# Shaping a minibinder for an archaeal adenylate kinase

How does a small protein cover a hydrophobic surface that is ringed with charges? This site on a putative adenylate kinase from Archaea places tryptophan, leucine and isoleucine among several acidic side chains and an arginine. A binder has to bury the nonpolar atoms while leaving each charge either a partner or access to water.

Target sequence: MEERYVLAVSGTPGTGKTTVCDVLEALGWKVLSLEDLASEHGCLEEVDANDGAAPIDIHRLAEAWEAPKNGRHVVDGHLAHFLDVDGVVLLRCPPTSLRERLQQRGYSEAKIRANVEWEMTSGHWAELLEFEIDLPIIEFNTASMSIEALAEAIVAWCNDGLPSVELIHQASEAIDWLGESLN

Starting minibinder, 65 residues: MKIRFNNIEFSSKKDLIKFMKALQAIILSGSREQRKEHLEEFKEVLPDNDDAYDYLQKVIDDYDQ

Folding the sequences together gives this model.
Amino acid sequence: MEERYVLAVSGTPGTGKTTVCDVLEALGWKVLSLEDLASEHGCLEEVDANDGAAPIDIHRLAEAWEAPKNGRHVVDGHLAHFLDVDGVVLLRCPPTSLRERLQQRGYSEAKIRANVEWEMTSGHWAELLEFEIDLPIIEFNTASMSIEALAEAIVAWCNDGLPSVELIHQASEAIDWLGESLN
Amino acid sequence: MKIRFNNIEFSSKKDLIKFMKALQAIILSGSREQRKEHLEEFKEVLPDNDDAYDYLQKVIDDYDQ
């Protein structure tokens, strides 16, 4: 009997969130799109003329959304860690690889720079810490492992009961892209 | 209790967040002058953490290369 889990799959655009979620879906997980959830709950704001995307009122969505009661689900979205989930899968990508992937998506240079700089400065860890999102977190460098190995690691993490330590101690092991270049 | 992030020790989560905000401000800055201003602002809010200051200084020195 599989235990019930709801995971956030978070990370900067281009880190491989949708690809990992597609593999989990093939393994029987249900995939929820953060944007679709926001639309269903009236939490999409007006489209931003600068990038054509509708911003999400994530705090209102977090209050309105009720997590599924059974089965295994992932929420695919860069703000999914704000929702009522059991654990967070945080995908990281080397800034140079991320720049290349976002260029292939046709992002403007300003949008590429914003996302790359967010990744360089551990922006998602800053959010987790600032908003005290004290959940089990597992962090992956998506450039260092295959998508299949990544999905297997997520499933194993769930089968082990989402082992974790306190948020501040989890943060101490966070990938530091800038620290690597400074040495 | 000591908190470690980026191989730097902090006395509190509040101090760590000050460091992360300073790092973000430095990286988002458009000029070396703006980066140095953010570094000096950081020194004023967390004057007792030389390791954090040195990290930010080194980021400034290497980011423009």

The structures and binding effects described here may be believable, but all are computed and none is measured. Each mutant is made from, and compared with, the best design so far, called the template. Substitutions always belong to the binder.

## F5L, N6F and M20L

What happens when F5L and N6F move an aromatic ring one step along the binder's opening loop, and M20L puts a branched side chain in helix 1?

Result: The calculation strongly disfavors this mutant and finds no reliable pose. In the template, F5 rests on target S122, W125 and A171, N6 on target D176, and M20 on target W125, A126 and L129. Reshaping two neighbors of the tryptophan may spoil the fit, though no substitution is isolated.

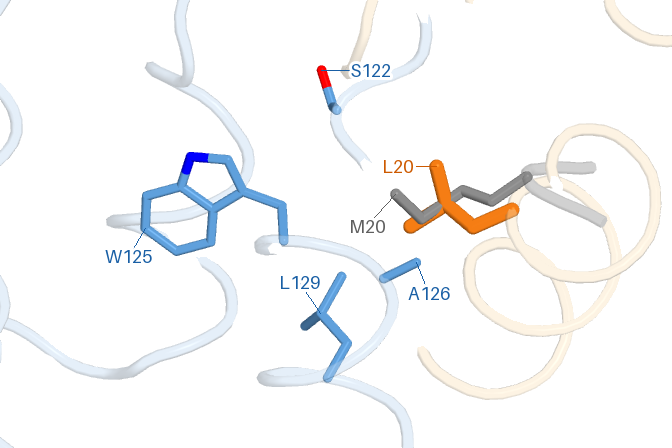
M20L beside target S122, W125, A126 and L129, with the old side chain gray, the new one orange and target residues blue. Only one of the repeated predictions is pictured each time, with dashes for its possible hydrogen bonds; the text counts only contacts that most of the models share.

## L16I, L23R and D62E

How does the binder fare with L16I and L23R in helix 1 and D62E in helix 3?

Result: These substitutions are predicted to diminish binding sharply, leaving the pose uncertain. Binder L16 originally meets target L129, L23 meets target T121 and L178, and D62 meets target L182. Putting arginine's charge against a leucine is a plausible cost, but the other changes could contribute.

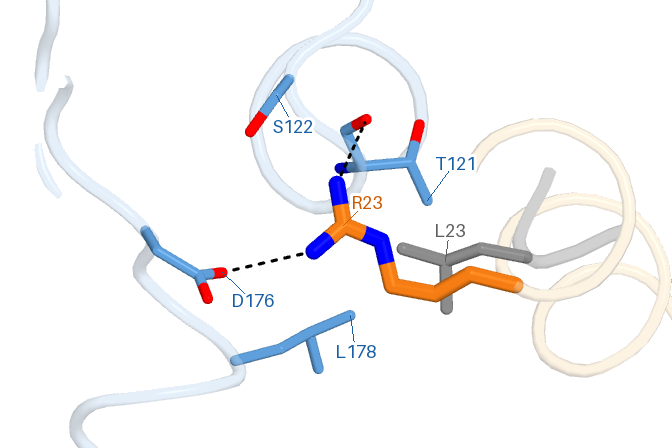
L23R with target T121, S122, D176 and L178.

## K13H, I17M and K58P

What follows from K13H and I17M in helix 1, together with K58P in helix 3?

Result: The mutant comes out far behind in the prediction and cannot be placed with confidence. The template's K13 forms a salt bridge with target E132, I17 lies against target E130, and K58 hydrogen-bonds to the backbone of target L182. Histidine is short and usually neutral, while proline donates no hydrogen bond and disrupts helices, so either could be responsible.

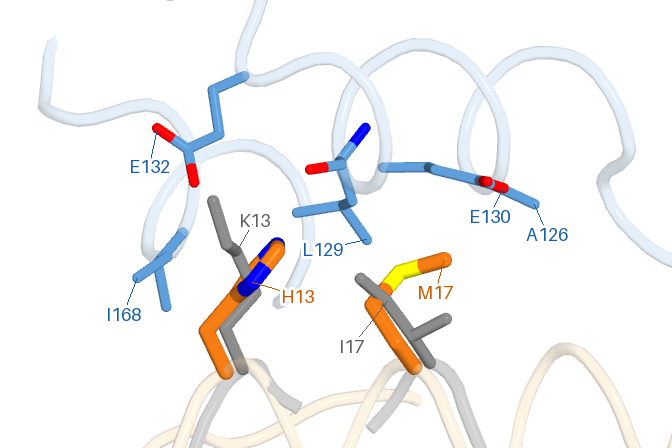
K13H and I17M near target L129, E130 and E132.

## K13L and Q24K

Does it matter where helix 1 carries its lysine, as K13L removes one and Q24K adds another?

Result: The pair is predicted to destabilize the complex greatly, and no dependable arrangement emerges. Leucine cannot replace the salt bridge to target E132, and the new lysine brings a charge to where neutral Q24 touches target T121. Their separate effects are unknown.

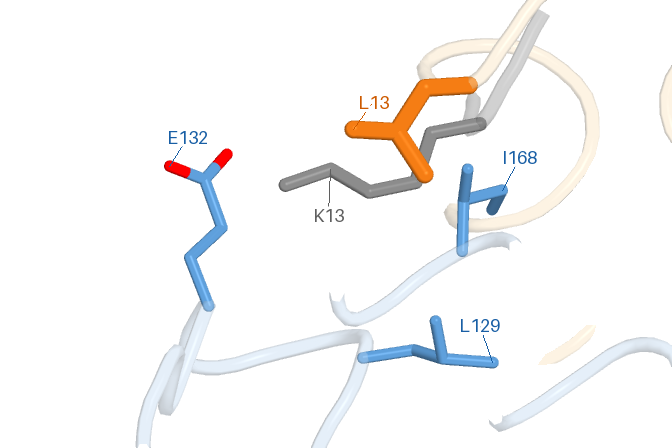
K13L with target L129, E132 and I168.

## R4I and L16F

What do R4I in the opening loop and L16F in helix 1 do?

Result: Predicted binding falls steeply, with no trustworthy pose. In the template, R4 only grazes target A171 and S172, whereas L16 sits against target L129. A phenyl ring may be too bulky for that spot, although losing the arginine could also matter.

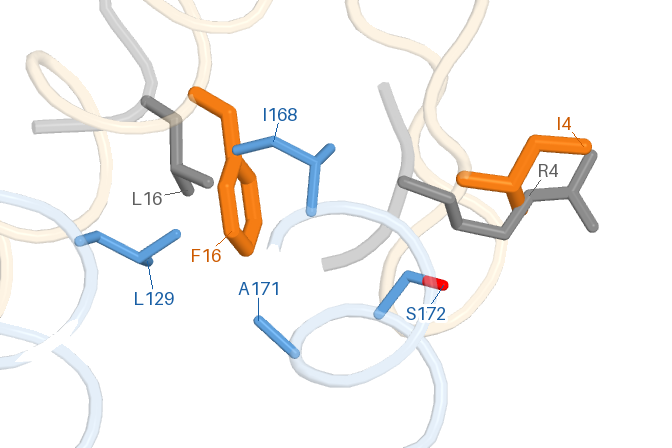
L16F and R4I with target L129, I168, A171 and S172.

## I3T

How much changes when I3T alone exchanges one branched side chain for another in the opening loop?

Result: The substitution is heavily disfavored by the calculation, and the binder's placement becomes uncertain. Binder I3 normally nestles against target I168. Threonine is smaller and carries a hydroxyl, which suggests that this contact needs nonpolar surface.

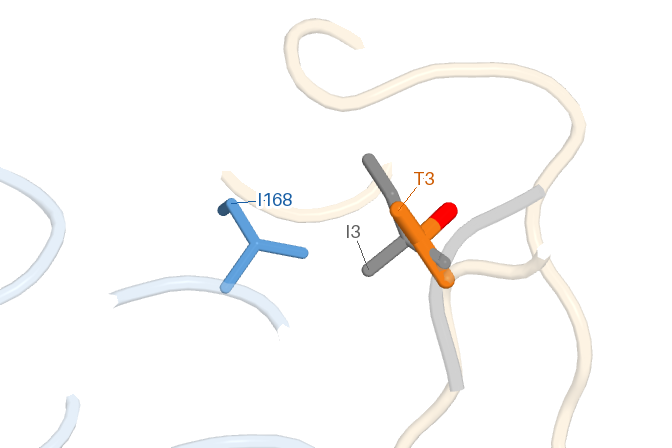
I3T beside target I168.

## I17Y, Q24F and L28Y

What if I17Y, Q24F and L28Y line helix 1 with aromatic rings?

Result: This mutant trails the template by a wide margin in the prediction and has no convincing pose. The original side chains meet target E130, T121 and, faintly, E117, respectively. Rings offer more surface to bury, but together they may hold the helix away from the target.

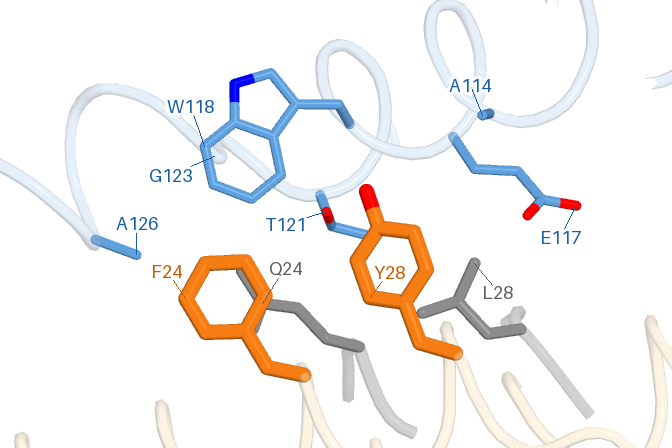
Q24F and L28Y among target E117, W118, T121 and A126.

## I3V, Y55L and V59I

Where does I3V in the opening loop lead when joined by Y55L and V59I in helix 3?

Result: The combination is predicted to diminish binding severely, and its pose is unresolved. Binder Y55 hydrogen-bonds to target D176 and the backbone of G179, which a leucine side chain cannot do. Valine also trims the residue facing target I168, while the original V59 merely brushes target L182. Either of the first two losses could explain the decline.

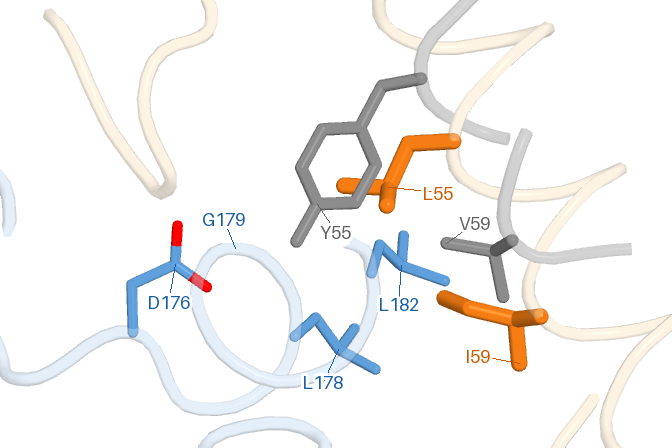
Y55L and V59I with target D176, L178, G179 and L182.

## R4E and N6Q

How does the opening loop respond to a charge reversal, R4E, and a longer amide, N6Q?

Result: The mutant comes out behind in the prediction, again without a secure pose. Binder R4 has little contact with the target, and N6 leans on target D176. A new negative charge near an acidic surface may be unwelcome, but the contacts do not settle the cause.

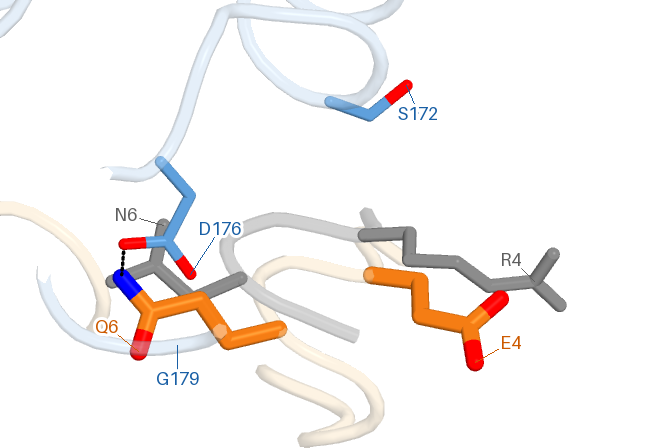
N6Q and R4E near target S172, D176 and G179.

## N6F

What does the loop substitution N6F do by itself?

Result: It is predicted to boost binding, and this mutant becomes the template. Phenylalanine lies against target D176 as asparagine does, perhaps covering more surface, while binder M20 loses its contact with target L129. The first mutant's poor showing therefore probably involves F5L, M20L or their interplay with N6F.

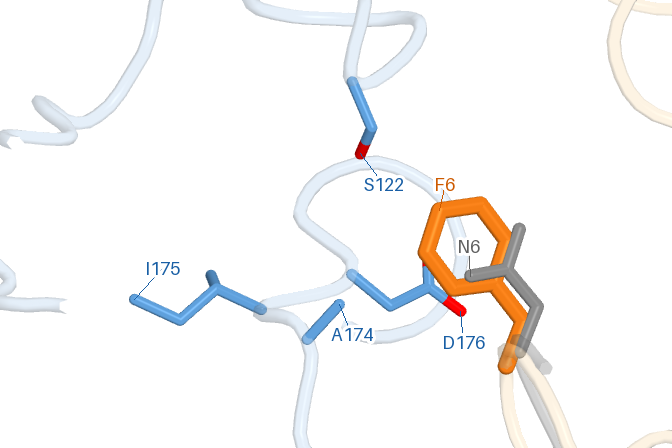
N6F with target S122, A174, I175 and D176.

## K21R and D62P

What comes of pairing K21R in helix 1 with D62P near the end of helix 3?

Result: Predicted binding is essentially unchanged, so the template stays. Arginine preserves lysine's salt bridge to target E130. Proline keeps only a glancing contact with target L182, and binder L129-facing packing grows as I17 reaches that target residue. A proline so near the chain's end may have little helix to disturb.

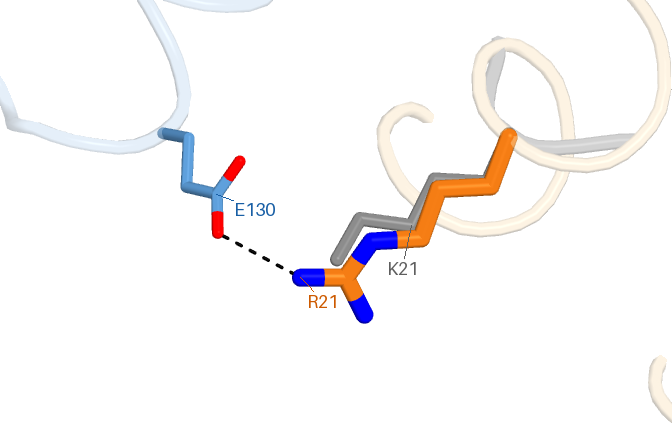
K21R beside target E130.

## F5N and Y55V

What happens when F5N in the opening loop and Y55V in helix 3 replace rings with smaller side chains?

Result: The calculation strongly disfavors the pair. Binder F5 covers target W125, A171 and A174, but asparagine only skims A171, S172 and D176. Valine gives up tyrosine's hydrogen bonds and hardly reaches target L182, which binder D62 also releases. New contacts, including a backbone hydrogen bond from binder F6 to target D176, apparently cannot compensate.

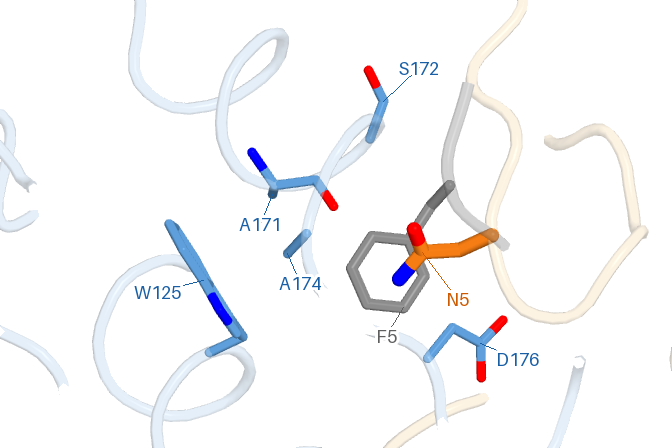
F5N among target W125, A171, S172, A174 and D176.

## K13L, L16Y and S29Q

How do K13L and L16Y in helix 1 combine with S29Q in the following loop?

Result: They are predicted to destabilize the complex markedly, leaving no well-defined pose. Binder K13 pairs with target E132, L16 touches target L129, and S29 scarcely meets target R113. Losing the lysine and enlarging the leucine both echo earlier setbacks, although neither is tested alone.

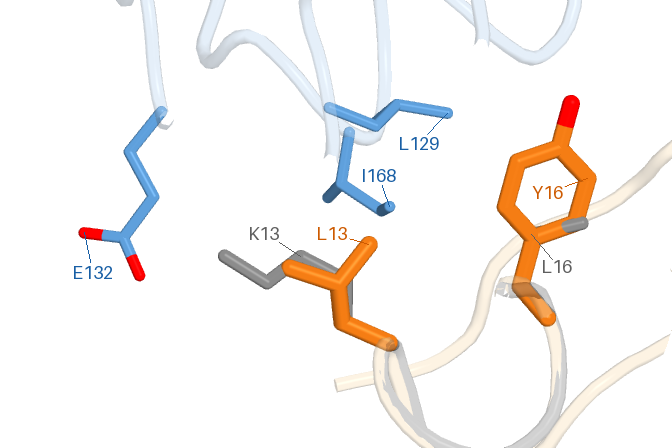
K13L and L16Y, laid onto the earlier design's pose, with target L129, E132 and I168.

## I3P and E37K

What is the effect of I3P in the opening loop alongside a charge reversal, E37K, in helix 2?

Result: The mutant comes out ahead in the prediction, and both substitutions enter the template. Proline retains the contact with target I168; unlike threonine it is nonpolar, and it may stiffen the loop. Binder position 37 has no lasting target contact before or after, though lysine could complement the acidic target from a distance. Elsewhere, binder M1 and V59 gain contacts with target H169 and L178, respectively, and Y55 loses its bond to target G179. Either substitution could supply the gain.

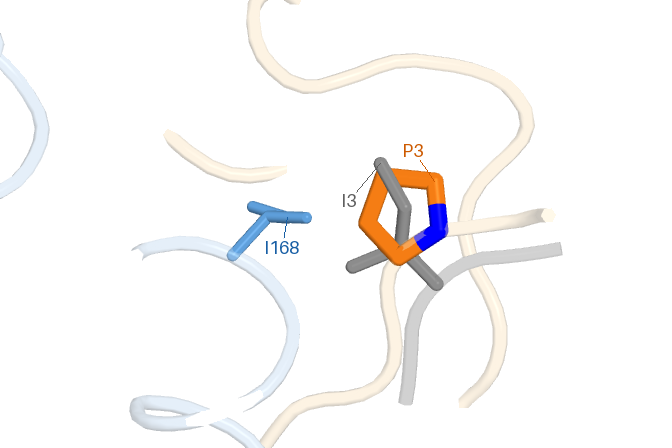
I3P beside target I168.

## I17L, I27V and G30D

What do I17L and I27V in helix 1 bring when G30D adds an acid to the next loop?

Result: The trio is predicted to stabilize the complex and is carried forward. Binder L17 and V27 keep their predecessors' contacts, with target E130 and with target E117 and T121. Where glycine has no steady partner, D30 forms a salt bridge with target R113, which also gains hydrogen bonds to the backbone of binder L28 and S29. Binder K13 adds a bond to the backbone of target L129, while V59 leaves target L178. The network around the arginine is an attractive explanation, though G30D is not isolated.

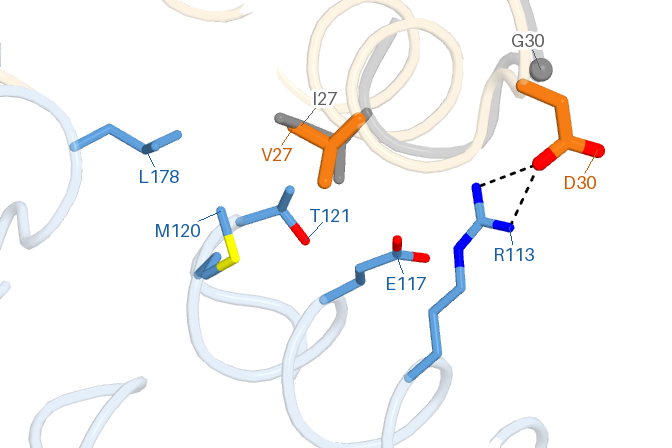
I27V and G30D with target R113, E117, M120 and T121.

## M1Q, K21Y and L28A

How does M1Q at the binder's tip fare with K21Y and L28A in helix 1?

Result: This mutant is favored by the calculation and becomes the template. Glutamine drops methionine's contact with target H169, and tyrosine trades a salt bridge to target E130 for a hydrogen bond. Alanine no longer presses on target E117 but keeps the backbone bond to R113, which needs no long side chain. Binder L17 now reaches target A126. With so much given up, the contacts do not readily explain the gain.

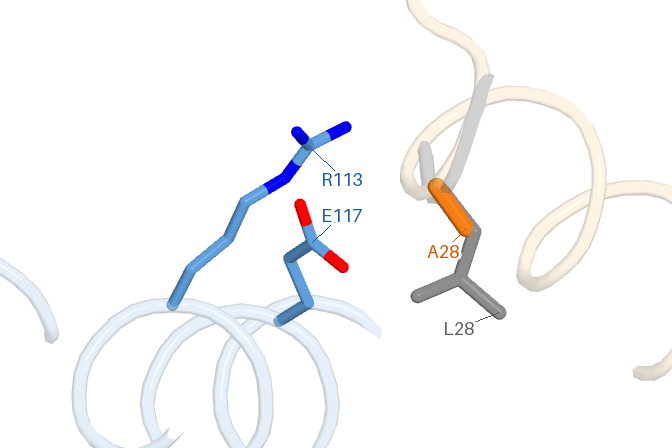
L28A near target R113 and E117.

## R4L, Q24E and D30G

What if R4L alters the opening loop, Q24E charges helix 1, and D30G restores the loop glycine?

Result: The mutant falls far behind in the prediction and is set aside. Binder position 4 remains peripheral, and E24 still touches target T121, but the salt bridge to target R113 disappears and Y55 loses its packing against target D176. Removing a charge pair and adding an acid to an acidic neighborhood are both plausible costs.

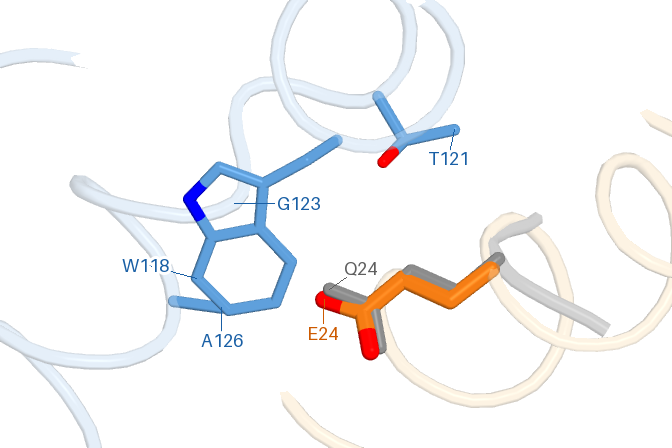
Q24E with target W118, T121, G123 and A126.

## What this target wants from a binder

The best design carries M1Q, I3P, N6F, I17L, K21Y, I27V, L28A, G30D and E37K. It comes out far ahead of the start in the prediction, with a confidently modelled interface.

Final sequence: QKPRFFNIEFSSKKDLLKFMYALQAIVASDSREQRKKHLEEFKEVLPDNDDAYDYLQKVIDDYDQ

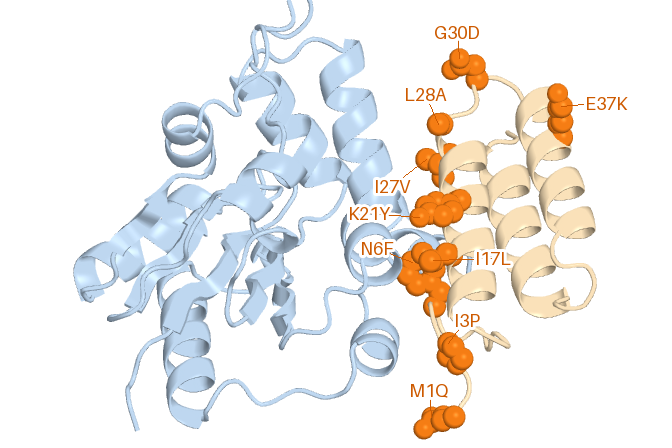
The whole final complex, with the target pale blue, the binder pale orange and side chains that differ from the start as orange spheres.

The predictions favor a nonpolar center of moderate bulk. On binder helix 1, L16, L17 and M20 cover the target's W125, A126 and L129, while L23 and V27 gather around target T121. In the opening loop, they favor a nonpolar residue such as proline at position 3 against target I168, and phenylalanines at positions 5 and 6 against target W125 and D176, respectively.

Around this center, the favored designs give the target's charges partners. Binder K13 pairs with target E132, Y21 hydrogen-bonds to target E130, and Y55 bonds to target D176 and G179 while resting on L182. Binder D30 and the backbone just before it hold target R113.

The calculations argue most directly against threonine at binder position 3. With less certainty, because these substitutions come in groups, they discourage removing the rings at 5 and 55 or the charges at 13 and 30, placing an aromatic residue at 16, and introducing charge at 23 or 24.